User: What surface of enterobactin synthase component D does this minibinder cover?

Target: MTYEQLFGLFPDPSVYVLTSAVGDAALTYISEREAASIVDAVPKRRREFATARALAREGLERFFDLHDFNLLNDKNRAPIWPQGITGSLSHSSTRAWVALVDATYGTIGIDGENRNGLERRLWHLTLCDEEMAYLETLNTSIQERRALVIFSAKEALYKAQFPWTQRFVDFKAVQIRLDEGGSLQCILQKDISPLQSGFVARGRWSDETEVLTTVSIPSLSSMA

Starting binder: MDEFYENLEEFLEEIVKELRDEGADQDEIEDYLRALFAVAESFFEDHGFDGEELEEIKRKVLSR

Co-folded model of the target and the binder:
């Protein structure tokens, strides 16, 4: 399986990111235990799942010297990362990504999208007023694409916050602010214990070929 | 019990209520949910949901 390492997607250089095209080659790398949850899935879903798991296996071996690890899900559908390591998985119809870091740094989320944009009719269901106001300042030709970036950042935030809260965070409970230099902020609009309204998580975004967003939440002791 | 599933169901119920309050009929609401699930498909799959589970939740919230 061909894969590559990406750099500069997180402010902390100790976060490792691997990516690969979704494909059949990954099906031979995952274990039967990892594949158990997709035994009845259609071929496309099997390839997507297998590619993400193969990347995780490769990253754990390469960056943490951990071999033959089976990455399974817990009862809350979250990946069970090895002791001392945390990560995030994402896929689109064409690519998969894994981000890995030493758990002492905090938690992370990554999200990749290959759709053209987030349709305007979905904005009032998924975006807060501040986000829609921001989009209206942009050239209409890029508004739906930029809305997809905002949506992707909310998904990355969900993955980063879940280890702390164990809660579904609805889309409007978070305001995303994008900076043209490729940074982003995620601002909670509600208390989601132990995170409070006004809490800010930080990350990065790009929309070159595919939309890619990242979010980091440092350990709570370091956030004081 | 799966708190993610329960919270997602609750969230979708609120969306459906908002759409009905705006005057959308059942066919329009169904189309909005289809579009929303399409853009979030890979996210739900990353959390272990399959298409059958998502159709079940959609059917439950639409039946109200």

Advisor: It covers a patch of helices, strands and loops. Binder helix 1 lies along the target's Phe168, Phe171 and Leu125, while helix 2 runs from the target's Arg121 past Phe151 and Tyr158 to Lys159 and His91. All structures and binding outcomes here are predictions, with no affinity measurements behind them.

User: Estimate whether the binder mutations Tyr32→Trp and Leu36→Val improve, impair or maintain binding.

Advisor: They likely impair it. In helix 2, the larger ring at 32 trades target Arg121 for Leu125, which binder Ile15 stops touching. Leu36 grazes target Leu122, Thr126 and Phe171; the shorter valine grazes only Phe171. Either mutation could be responsible.

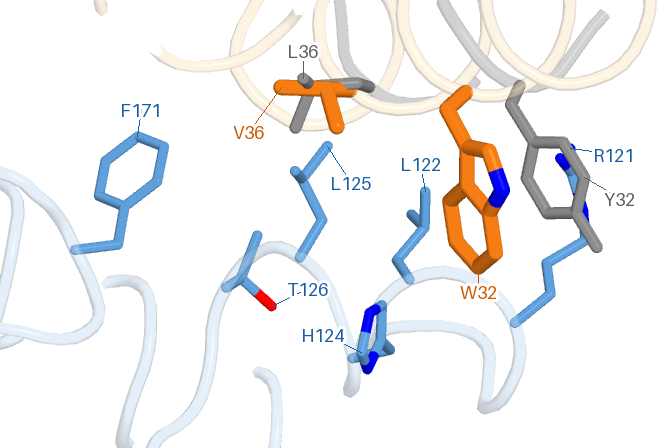
Tyr32→Trp and Leu36→Val near target Arg121, Leu125 and Phe171, with old side chains gray, new ones orange and target residues blue. These views use one predicted model apiece and draw its polar contacts as dashes; some don't hold up in repeat predictions, and the text doesn't count them.

User: Up, down or flat: predicted binding after Leu8→Arg and Phe49→Val?

Advisor: Down. Arg8 in helix 1 still meets target Phe168, but brings charge to a hydrophobic contact. In the binder's loop, Val49 hardly reaches target Arg77, where the ring had rested.

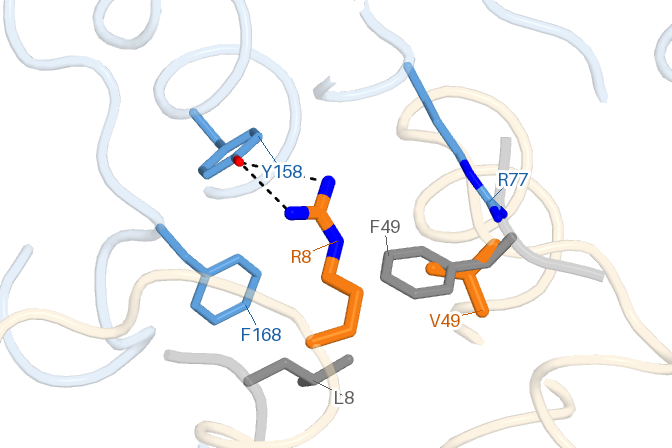
Leu8→Arg and Phe49→Val with target Arg77, Tyr158 and Phe168.

User: Is modelled binding lower or higher after Phe43→Pro and Glu53→Asp?

Advisor: Lower. Phe43 lies against target Glu155, Tyr158 and Lys159; proline reaches only Glu155 and may distort helix 2. Asp53 in helix 3 keeps the salt bridge to target Arg77, making proline the likelier cause.

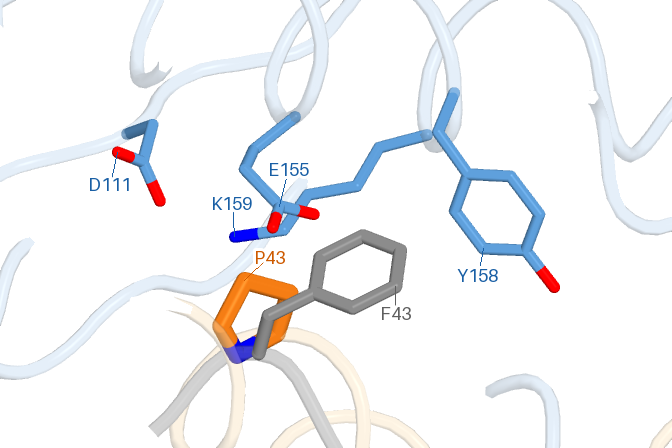
Phe43→Pro beside target Glu155, Tyr158 and Lys159.

User: Is predicted binding preserved in the Leu36→Ile, Ser42→Ala variant?

Advisor: No, it's reduced. Ile36 makes firmer contact with target Phe171, but Ala42 in helix 2 lacks the hydroxyl for serine's hydrogen bond to the backbone of target His91. That loss may outweigh the added packing.

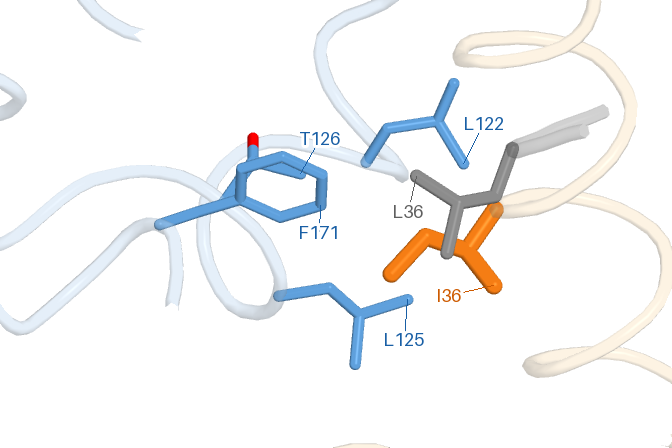
Leu36→Ile among target Leu122, Thr126 and Phe171.

User: What is the estimated effect of Ala35→Arg with Phe43→Glu?

Advisor: Binding is likely much impaired. No reliable bound arrangement emerges, so the new contacts are unknown. Arginine may crowd target Leu122, where the small Ala35 of helix 2 sits, and Glu43 could be repelled by target Glu155.

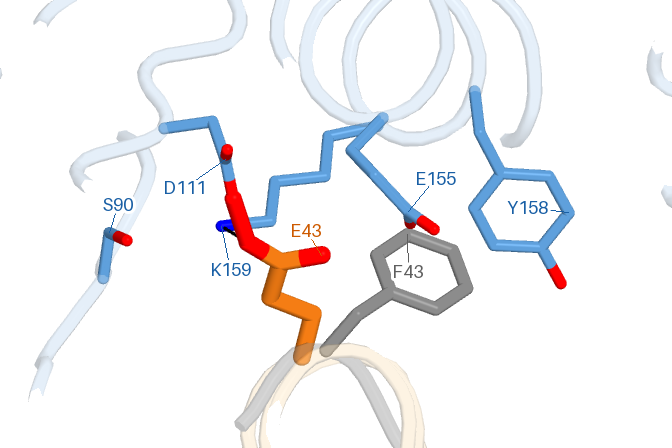
Phe43→Glu with target Glu155, Tyr158 and Lys159.

User: Leu19→Gln and Asp46→Leu: is the prediction up, down or flat?

Advisor: Down. In helix 1, Gln19 exchanges hydrophobic contact with target Leu125 for a hydrogen bond to His124. In helix 2, Leu46 touches target Leu89 and His91, but cannot reproduce aspartate's hydrogen bond to His91 or its salt bridge to Lys159.

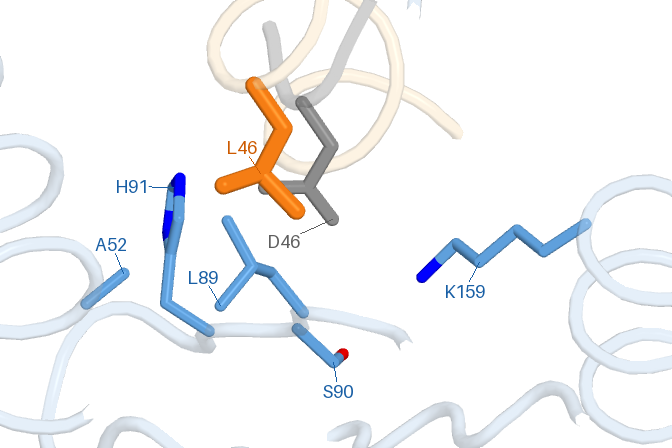
Asp46→Leu near target Leu89, His91 and Lys159.

User: Does computed binding end up lower or higher after Leu8→Tyr and Phe43→Leu?

Advisor: Neither; it's essentially the same, and the starting design remains the running best. Tyr8 keeps the contact with target Phe168, and Leu43 still reaches target Glu155, Tyr158 and Lys159. A sizeable hydrophobic side chain at 43 seems sufficient, even without a ring.

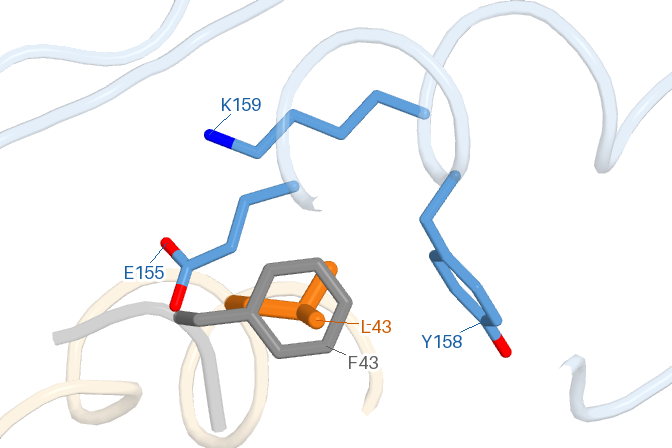
Phe43→Leu against target Glu155, Tyr158 and Lys159.

User: Is modelled binding preserved with Asn7→Asp and Glu18→Gln?

Advisor: Preserved and improved, so both helix 1 mutations enter the running best. Asn7 simply touches target Phe168. Aspartate adds a hydrogen bond to that residue's backbone and takes over from binder Glu3 in pairing with target Arg167. Gln18 swaps a salt bridge to target Lys172 for a hydrogen bond to the His124 backbone. Their separate contributions are unknown.

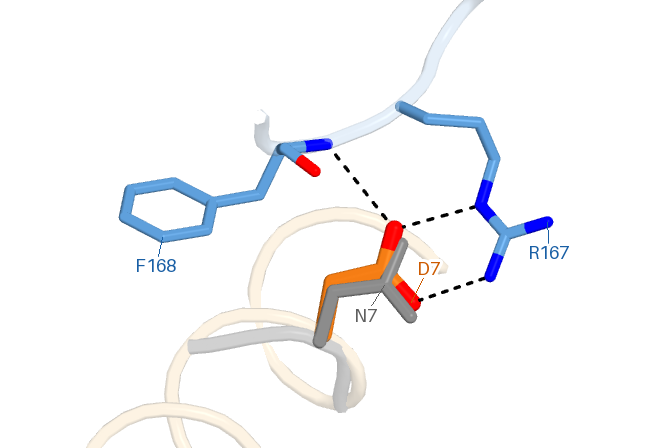
Asn7→Asp beside target Arg167 and Phe168.

User: Estimate what Leu19→Lys and Glu45→Asp do to binding.

Advisor: They likely impair it relative to the new running best. Lys19 only brushes target Leu125, and nearby binder Gln18 and Glu22 lose their hydrogen bonds to target His124. In helix 2, the shorter Asp45 gains a salt bridge to target Arg45, but loses hydrogen bonds to Arg45 and His91 and stays near the negative Glu48.

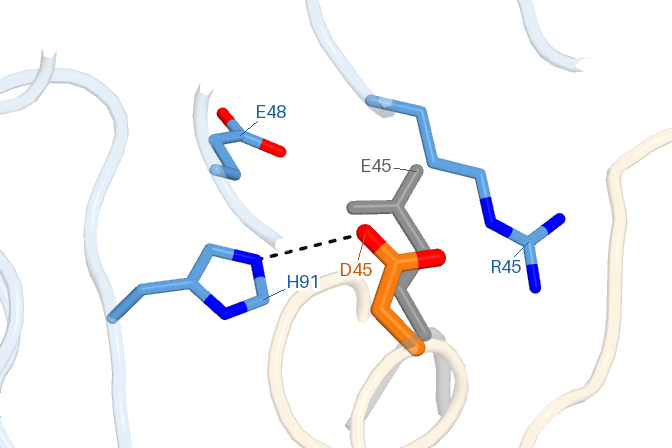
Glu45→Asp among target Arg45, Glu48 and His91.

User: Up, down or flat for predicted binding after Leu19→Asn and Ser42→Tyr?

Advisor: Sharply down. Asn19 loses target Leu125 and finds no lasting partner. Tyr42 leaves target His91 and lies against Lys159. Both alanine and tyrosine forfeit serine's hydrogen bond, suggesting that a small hydroxyl-bearing side chain suits this spot.

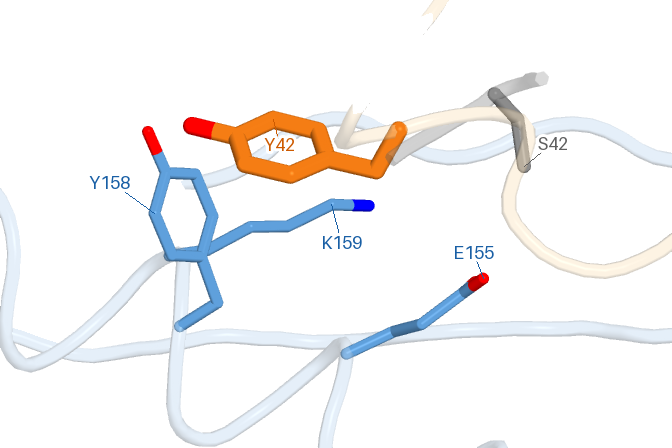
Ser42→Tyr near target Glu155, Tyr158 and Lys159, with the old binder overlaid on the new pose.

User: Is expected binding lower or higher after Phe4→Leu and Ile15→Val?

Advisor: About the same, so neither is kept. In helix 1, Leu4 holds on to target Phe168 and exchanges Tyr158 for Phe162, while Val15 still touches target Leu125. Smaller hydrophobic side chains appear adequate here.

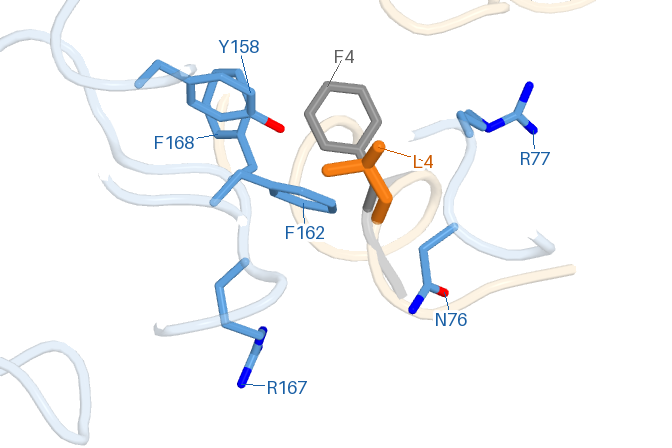
Phe4→Leu near target Tyr158, Phe162 and Phe168.

User: Does the Glu22→Arg, Asp46→Asn variant preserve predicted binding?

Advisor: No, it's reduced. Arg22 in helix 1 touches target His124 without glutamate's hydrogen bond. Asn46 resembles aspartate in shape but is neutral, and loses both the salt bridge to target Lys159 and the hydrogen bond to His91. Charge may matter at 46, though Arg22 could share the cost.

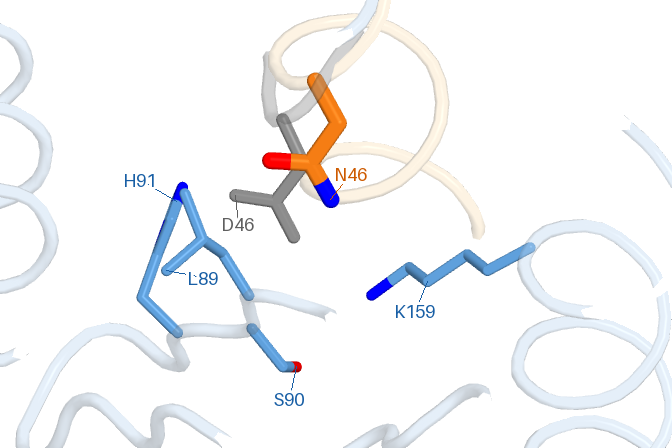
Asp46→Asn near target Ser90, His91 and Lys159.

User: Would you estimate that Glu3→Gln and Ala40→Met improve, impair or maintain binding?

Advisor: They likely improve it, and both join the running best. In helix 2, Ala40 touches target Phe151, while the longer, flexible methionine also reaches Phe171. Position 3 in helix 1 only skims target Gln166 and Arg167 before and after, so added hydrophobic packing is the more plausible explanation.

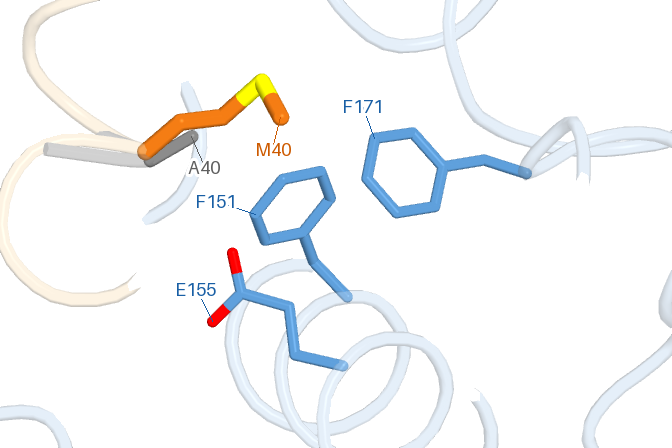
Ala40→Met with target Phe151 and Phe171.

User: And Asp7→Leu with Leu36→Val: up, down or flat in the prediction?

Advisor: Far down. Leu7 touches target Phe162 and Phe168, but gives up the salt bridge to Arg167 and the hydrogen bond to the Phe168 backbone. Val36 makes only glancing contact with target Leu122. The lost polar bonds are a reasonable suspect, although the earlier Val36 variant also falls short.

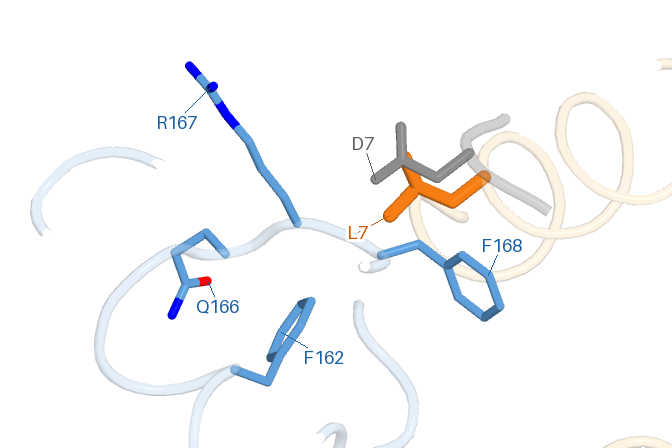
Asp7→Leu near target Phe162, Arg167 and Phe168.

User: Is computed binding lower or higher after Asp7→Met and Asp46→Ala?

Advisor: Lower. Met7 rests against target Phe162, Arg167 and Phe168 without aspartate's polar bonds. Ala46 scarcely meets target His91 and loses the salt bridge to Lys159. Both mutations remove a carboxylate from beside a positive target residue, which probably explains the decline.

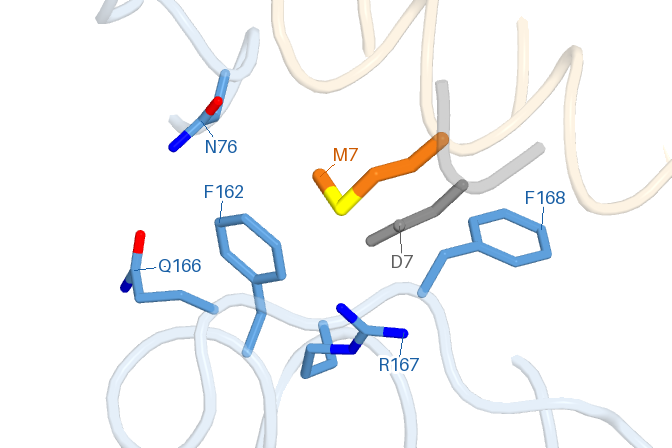
Asp7→Met beside target Phe162, Arg167 and Phe168.

User: Is predicted binding preserved in the Phe4→Pro, Phe11→Ile variant?

Advisor: Preserved and improved, making this the running best. Pro4 trades target Arg77, Tyr158 and Phe168 for Phe162; near the start of helix 1, proline is generally easier to accommodate than further along. Ile11, in the same helix, keeps phenylalanine's contacts with target Phe168, Asp170 and Phe171. Binder Phe49 shifts from target Arg77 to Phe168. These contacts don't clearly explain the gain.

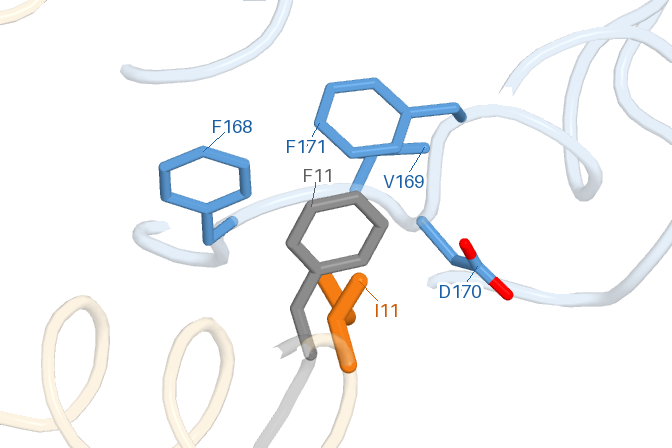
Phe11→Ile against target Phe168, Asp170 and Phe171.

User: Which design is best overall, and what does this target want from a binder?

Advisor: That last variant is best, with a confidently modelled interface and far better predicted binding than the start. It carries Glu3→Gln, Phe4→Pro, Asn7→Asp, Phe11→Ile, Glu18→Gln and Ala40→Met.

Its sequence: MDQPYEDLEEILEEIVKQLRDEGADQDEIEDYLRALFAVMESFFEDHGFDGEELEEIKRKVLSR

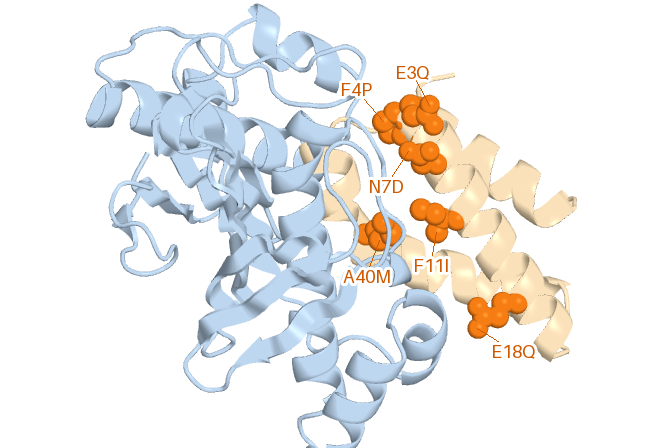
The whole final complex, with the target pale blue, the binder pale orange and side chains that differ from the start as orange spheres.

The predictions favor hydrophobic packing framed by specific polar bonds, though every mutation comes paired, so individual preferences are inferences. Binder positions 8 and 11 cover target Phe168, positions 15 and 19 cover Leu125, and Met40 spans Phe151 and Phe171. Position 43 suits phenylalanine or leucine against target Tyr158, and position 4 needs no aromatic ring.

For polar anchors, they favor binder Asp7 at target Arg167 and the Phe168 backbone, Ser42 at target His91, and Asp46 between target His91 and Lys159.

They argue against neutral replacements for those aspartates, alanine or tyrosine at binder position 42, polar side chains at 19, and proline or glutamate at 43. More tentatively, they disfavor arginine at 8 or 35 and valine or isoleucine in place of Leu36.